The starting design is a 117-residue nanobody modelled against the strands and loops of its target, the putative beta-lactamase-inhibitor-like PepSY-like domain-containing protein of Duncaniella dubosii. Nothing here rests on measurement; every structure and outcome is computed.

Target sequence: MTGASSYDVLFASGLEIDFDADGNWTDVDAPRGKVLPAGIVPLEIEEQLPDLSTTTGVNEISRDIYGYELELINGQELAFDTTYKFLGFLD

Starting design: QVQLQESGGGLVQPGGSLRLSCAASGSISSFAYIGWYRQAPGKQRELVAAILSNGKTAYADSVKGRFTISRDNAKNTVYLQMNSLKPEDTAVYYCTALDASTHTEYWGQGTQVTVSS

Predicted starting complex, target first:
Amino acid sequence: MTGASSYDVLFASGLEIDFDADGNWTDVDAPRGKVLPAGIVPLEIEEQLPDLSTTTGVNEISRDIYGYELELINGQELAFDTTYKFLGFLD
Amino acid sequence: QVQLQESGGGLVQPGGSLRLSCAASGSISSFAYIGWYRQAPGKQRELVAAILSNGKTAYADSVKGRFTISRDNAKNTVYLQMNSLKPEDTAVYYCTALDASTHTEYWGQGTQVTVSS
Repeated sequence: MTGASSYDVLFASGLEIDFDADGNWTDVDAPRGKVLPAGIVPLEIEEQLPDLSTTTGVNEISRDIYGYELELINGQELAFDTTYKFLGFLD
Repeated sequence: QVQLQESGGGLVQPGGSLRLSCAASGSISSFAYIGWYRQAPGKQRELVAAILSNGKTAYADSVKGRFTISRDNAKNTVYLQMNSLKPEDTAVYYCTALDASTHTEYWGQGTQVTVSS
């Protein structure tokens, strides 16, 4: 899976979840400038963020074959594998 | 079984460059990621750079802008171009890969990079 979406669901809160054709989520987006609600980012990833010197919240999480990609409010993009191991800053 | 073989390590002066190679016995496009970790004496292994299955590249903050990871799918090889080397880059560099379906980690034997101060 490359993270391509087939349909989305928009919640009253402004949260959006994108799904592939098989019904698996591929992206969860908060409204511009807002952080994702608690419980969406896996705890194992959230616990690593302070040690990575990140000072802003997570606006978006997406899922790909390699694992997870986070986009922070400040525009930084982080990658984690399927076992939540940090893979680095995307560029 | 997949095997990873590193080459290209050596001794270099600060400010110099090296290019590491990692030859894989299996298709590199079948991994969740393939890339490089390093370990200095008395320190934990740390990420250096990786090519992800979607083609994006990821870097440790300490090497971003100085190191470039790339691949040659025809040769089943991944490269790490290391520029502007510093003494703190001295470490054993390991090629590593993760199989997306089995979560099997593959590691090479390592190649020493020494940047003299």

Residues are numbered sequentially along each chain, not by an antibody scheme. In the binder's CDR2, Thr57 and Tyr59 form backbone-to-backbone hydrogen bonds with target Asp91 and Phe89, respectively. Binder Ala32, Leu52 and Asn54 gather around target Tyr66, while binder Tyr33 and Leu47 rest on target Leu87. Salt bridges join binder Lys56 to target Glu69 and binder Glu105 to target Lys85. Each trial alters the best design so far, called the parent sequence.

Trial 1 combines Ser53Phe in CDR2 with Ala100Met in CDR3. Both original residues graze target Ile65, and the serine also brushes Tyr66. Predicted binding strength is far lower than for the parent sequence. The variant cannot be placed reliably on the target, perhaps because one or both larger side chains crowd this loop.

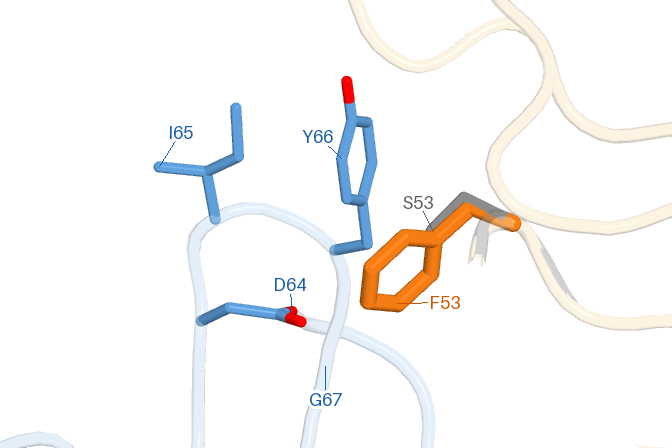
Ser53Phe is shown near target Ile65 and Tyr66, with the old side chain gray, the new one orange and target residues blue. Here and below, any dashes link polar atoms that lie close in one sampled model; only those that persist from model to model count as bonds in the text.

Trial 2 makes the change Ala58Met in CDR2, where the alanine lies against target Gly88. The swap is expected to leave a much weaker binder. No dependable pose emerges. A methyl group can fit close against glycine, whereas methionine may pry apart the backbone hydrogen bonds on either side.

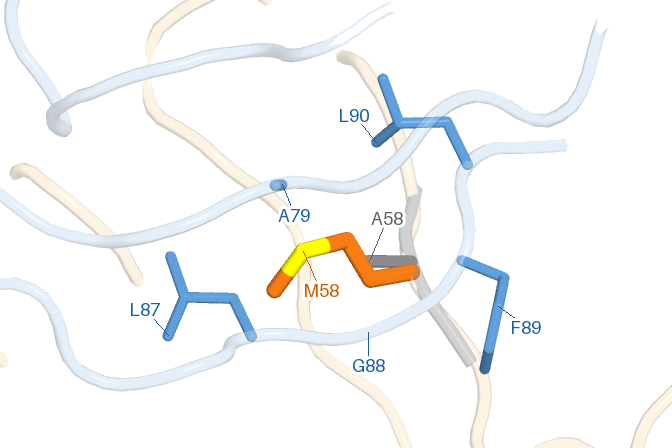
Ala58Met is overlaid on the parent pose beside target Leu87, Gly88 and Phe89.

Trial 3 pairs Ser53Arg with Tyr59Val. The serine skims target Ile65 and Tyr66; the tyrosine bonds through its backbone to target Phe89 and leans on Asp91. Together the changes are predicted to be highly detrimental to binding, and the new contacts are uncertain. Valine could keep the backbone bond, so lost ring packing or a poorly accommodated arginine seems the likelier cause.

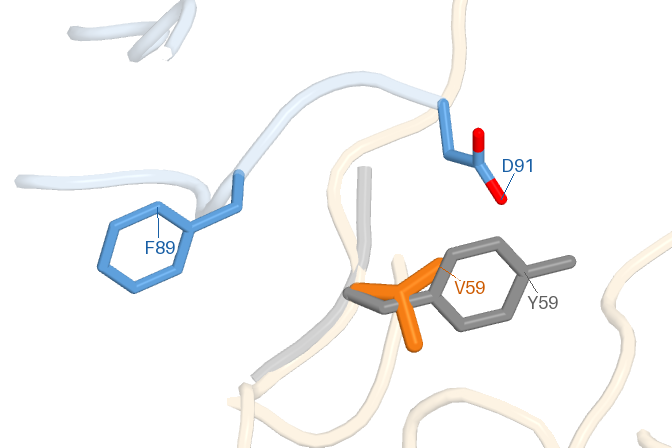
Tyr59Val is overlaid on the parent pose beside target Phe89 and Asp91.

Trial 4 introduces Ala32Asn in CDR1 and Leu98Phe in CDR3. The alanine touches target Tyr66, while the leucine has no lasting target contact. With both changes, the modelled binder becomes much weaker and lacks a well-defined pose. Polar asparagine may fit badly against the ring, although the phenylalanine could also be responsible.

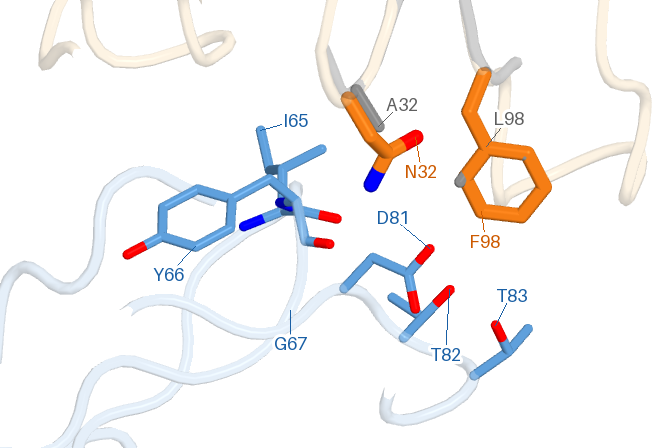
Ala32Asn and Leu98Phe are overlaid on the parent pose with target Tyr66, Asp81 and Thr82.

Trial 5 tests Leu52Tyr at a CDR2 position that sits against target Tyr66. Computed binding strength falls far below that of the parent sequence. No reliable complex results, which suggests that the longer, rigid ring cannot use the space that leucine fills.

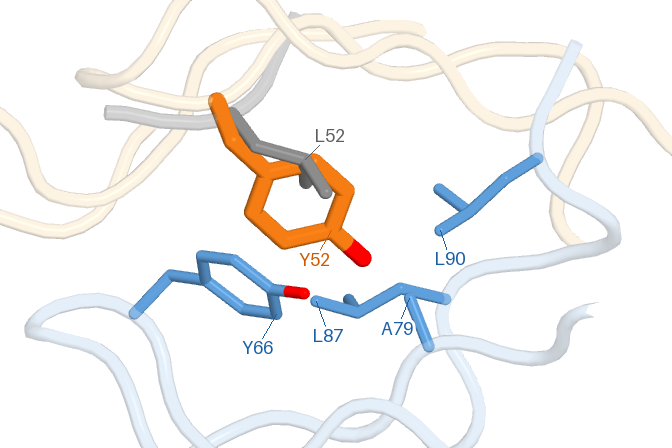
Leu52Tyr is overlaid on the parent pose near target Tyr66 and Leu87.

Trial 6 makes the change Asn54Asp in CDR2. The asparagine hydrogen-bonds to target Asp64 and contacts Tyr66. Swapping in aspartate is predicted to leave a far weaker binder, with no settled placement. The shape hardly differs, so the likely problem is a negative charge facing target Asp64 in place of a hydrogen-bond donor.

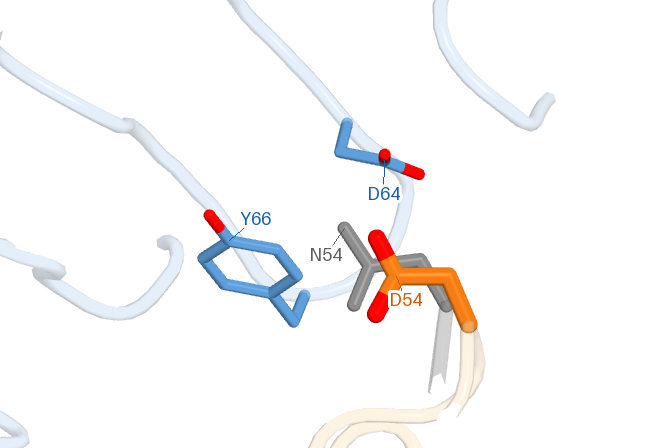
Asn54Asp is overlaid on the parent pose beside target Asp64 and Tyr66.

Trial 7 turns to Tyr33Gly in CDR1, where the tyrosine hydrogen-bonds to target Asp81 and covers Leu87. The change is predicted to be severely detrimental to binding, and the pose becomes doubtful. Glycine offers neither hydroxyl nor ring, and it may also loosen the binder's backbone.

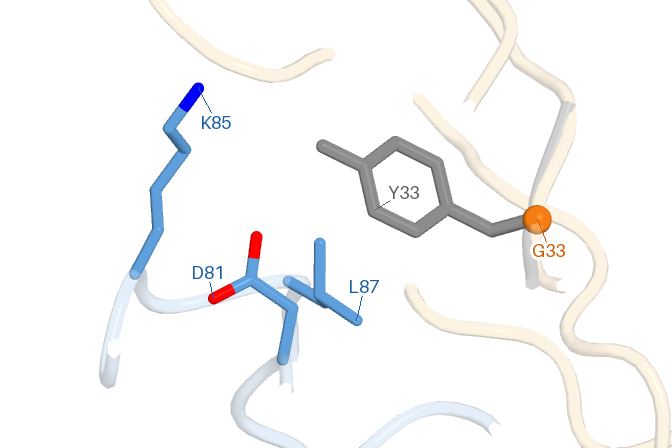
Tyr33Gly is overlaid on the parent pose with target Asp81, Lys85 and Leu87.

Trial 8 introduces Leu98Asp, replacing a CDR3 leucine that makes no persistent contact with the target. The modelled binder becomes tighter, and the variant is the new parent sequence. The aspartate makes no persistent contact either, but binder His103 now rests on target Thr82. The benefit may come indirectly, through the conformation of CDR3.

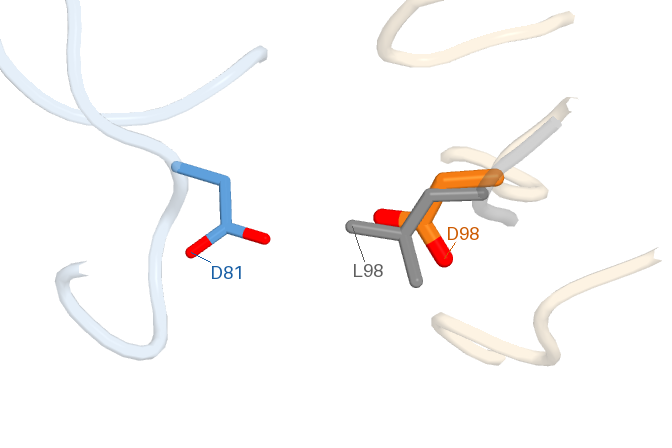
Leu98Asp is shown with target Asp81.

Trial 9 combines Ser101Arg and His103Tyr in CDR3. The serine has no regular partner on the target, and the histidine touches target Thr82. Predicted binding strength is much lower than for the parent sequence. Without a trustworthy pose the cause is unclear, though either larger residue might disturb the loop.

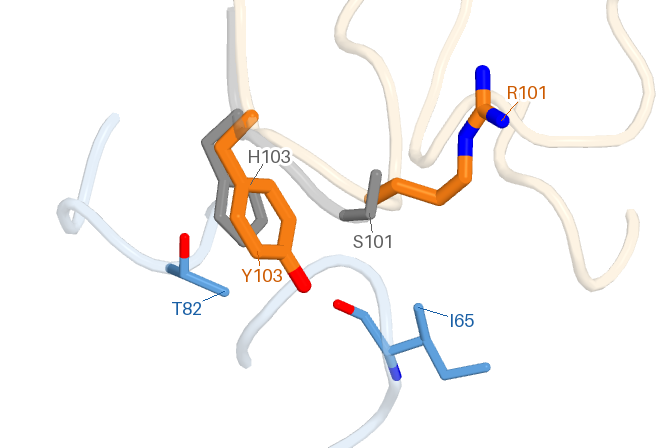
Ser101Arg and His103Tyr are overlaid on the parent pose with target Ile65 and Thr82.

Trial 10 tests Tyr33Phe. In the current parent sequence, this tyrosine hydrogen-bonds to target Asp81 and Lys85 and lies against Asp81 and Leu87. The swap is expected to leave a much weaker binder, and no clear pose remains. Only the hydroxyl is removed, implying that the ring is insufficient without its hydrogen bonds.

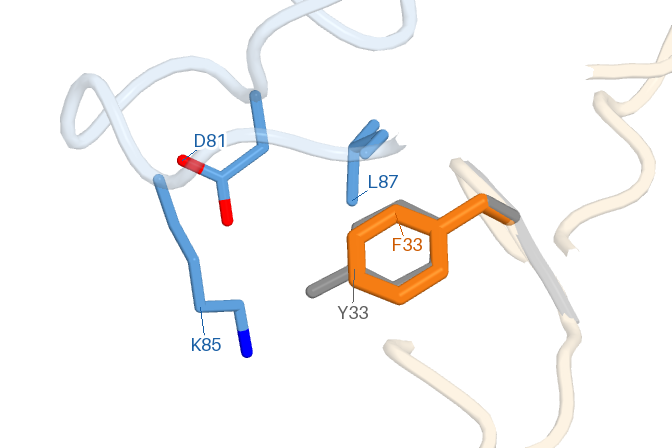
Tyr33Phe is overlaid on the parent pose with target Asp81, Lys85 and Leu87.

Trial 11 makes the change Ala58Leu opposite target Gly88. It is predicted to be strongly detrimental to binding, leaving the contacts unresolved. Branched leucine fares like flexible methionine, which points to a simple lack of room.

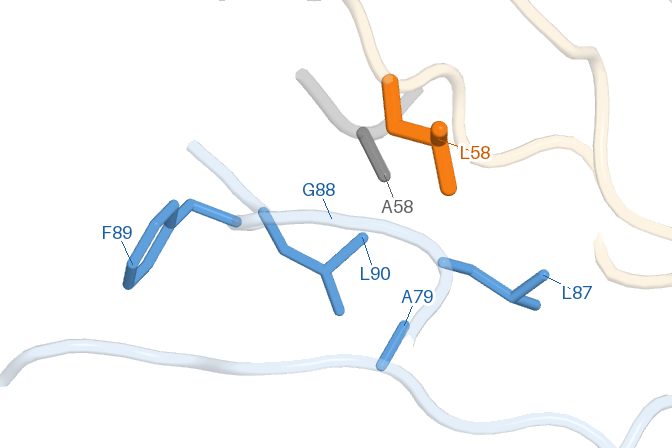
Ala58Leu is shown near target Leu87, Gly88 and Leu90.

Trial 12 pairs Ile34Thr in CDR1 with Lys56Arg in CDR2. The isoleucine has no stable target contact; the lysine forms a salt bridge with target Glu69 and lies along Leu90. Once both changes are introduced, the binder is predicted to become tighter, and both pass into the parent sequence.

Arg56 keeps the lysine's contacts and adds a salt bridge to target Glu77, while Thr34 stays out of the interface. Elsewhere, binder Tyr37 meets target Lys85 and binder Ala58 meets target Leu90, but binder Asn54 loses its hold on target Asp64 and Tyr66. A broad guanidinium group spanning the glutamates plausibly explains the gain, although neither change is tested alone.

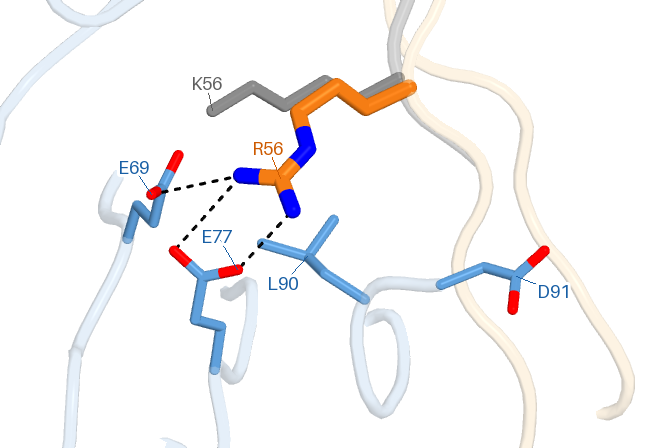
Lys56Arg is shown with target Glu69, Glu77 and Leu90.

Trial 13 combines Asn54Asp with Arg56Tyr. The asparagine now only brushes target Asp64 and Tyr66, while the arginine engages target Glu69, Glu77 and Leu90. Computed binding strength is far below that of the parent sequence, with no credible pose. Adding a negative charge and removing a positive one probably both suit this acidic surface poorly, but Asn54Asp was already damaging alone, so the tyrosine's share is unknown.

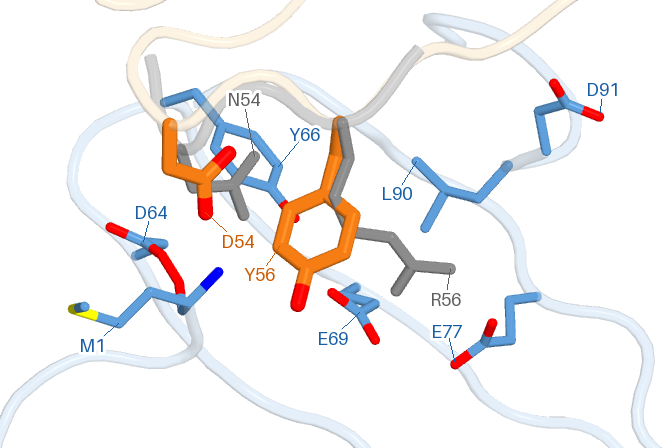
Asn54Asp and Arg56Tyr are overlaid on the parent pose with target Asp64, Glu69 and Glu77.

Trial 14 joins Tyr33Phe to Leu52Ile. The tyrosine hydrogen-bonds to target Asp81 and contacts Leu87, and the leucine abuts target Tyr66. These swaps are expected to leave a far weaker binder, whose position is uncertain. The missing hydroxyl could suffice as an explanation, as in trial 10, so little can be concluded about isoleucine.

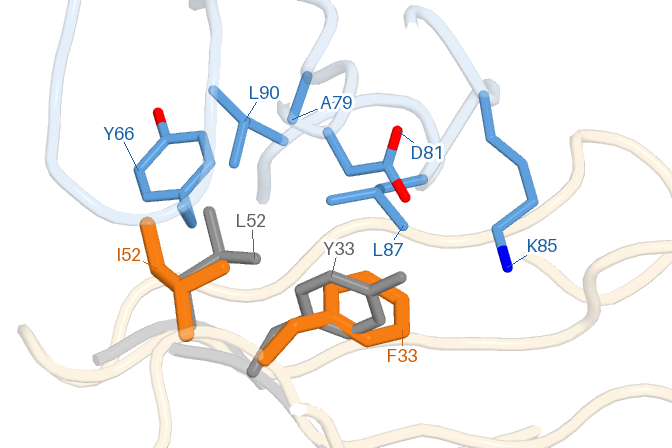
Tyr33Phe and Leu52Ile are overlaid on the parent pose with target Tyr66, Asp81 and Leu87.

Trial 15 introduces Ala50Phe in CDR2, where the alanine scarcely reaches target Leu87. The change is predicted to be beneficial for binding and joins the parent sequence. The new ring presses against that leucine, probably filling a hydrophobic gap. Binder Tyr33 regains its hydrogen bond to target Lys85, and binder Asn54 again bonds to target Asp64. Binder Asp98 and Glu105 no longer lie close to target Asp81, which may ease repulsion, although binder Tyr37 loses its contact with target Lys85.

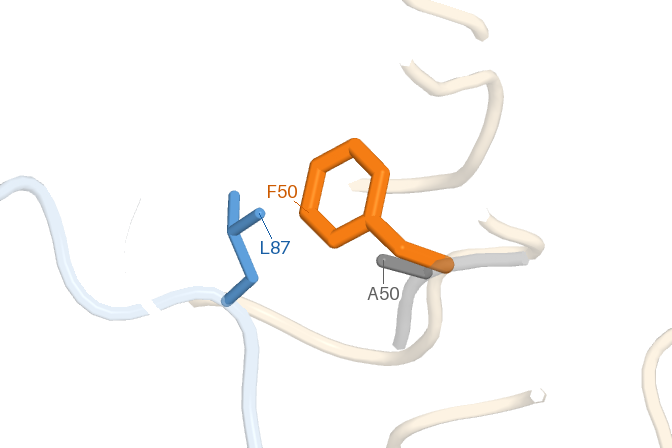
Ala50Phe is shown beside target Leu87.

Trial 16 tests Phe50Tyr, adding a hydroxyl to the ring that rests on target Leu87. The modelled binder becomes weaker, so phenylalanine stays. Tyr50 keeps the leucine contact and hydrogen-bonds to target Lys85, but binder Tyr33 loses its own bond to that lysine, and binder Asp98 again approaches target Asp81. The new hydrogen bond apparently displaces an existing one, while the polar group may be costly to bury.

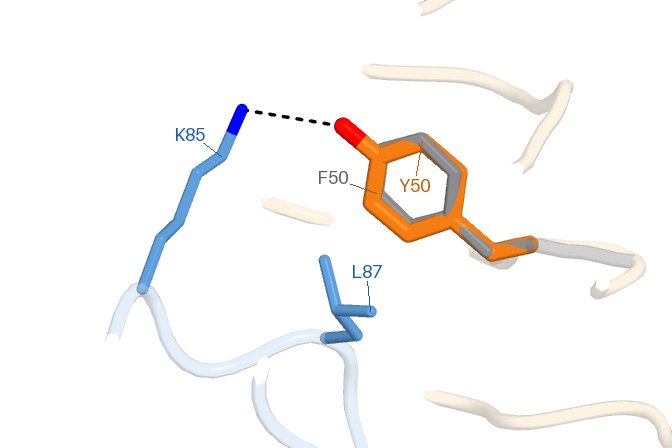
Phe50Tyr is shown with target Lys85 and Leu87.

The best design is therefore that of trial 15, which carries Ile34Thr, Ala50Phe, Lys56Arg and Leu98Asp. Its interface is modelled with confidence, and it is predicted to bind far more strongly than the starting design.

Final design: QVQLQESGGGLVQPGGSLRLSCAASGSISSFAYTGWYRQAPGKQRELVAFILSNGRTAYADSVKGRFTISRDNAKNTVYLQMNSLKPEDTAVYYCTADDASTHTEYWGQGTQVTVSS

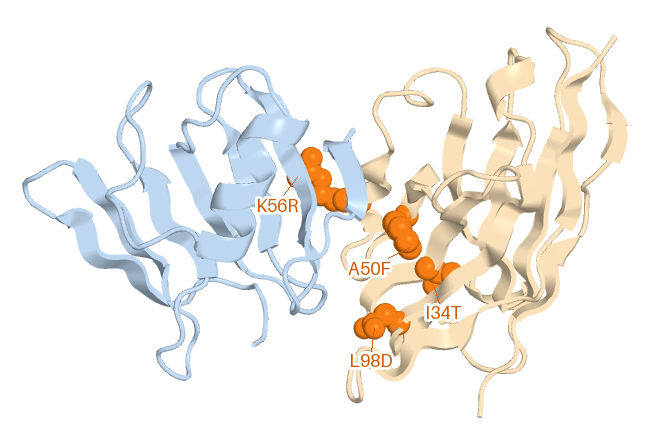
The whole final complex is shown with the target pale blue, the binder pale orange and the side chains that differ from the start as orange spheres.

For this target, the predictions favor a binder whose CDR2 backbone, at Thr57 and Tyr59, pairs with target Asp91 and Phe89, with a small alanine at position 58 facing target Gly88. Around target Leu87 they favor tyrosine at binder position 33, where the hydroxyl reaches target Asp81 and Lys85, but phenylalanine at position 50. Binder Ala32 and Leu52 supply compact nonpolar contacts with target Tyr66. The target's acidic residues appear best served by a neutral hydrogen-bond donor at binder position 54 and a positive side chain, probably arginine, at 56. Aspartate is preferred to leucine at 98, seemingly for indirect reasons.

The predictions argue against bulk at binder position 58, tyrosine at 50 or 52, a negative charge at 54 and loss of the hydroxyl at 33. Large residues at 53 are also suspect, although they appear only alongside other changes.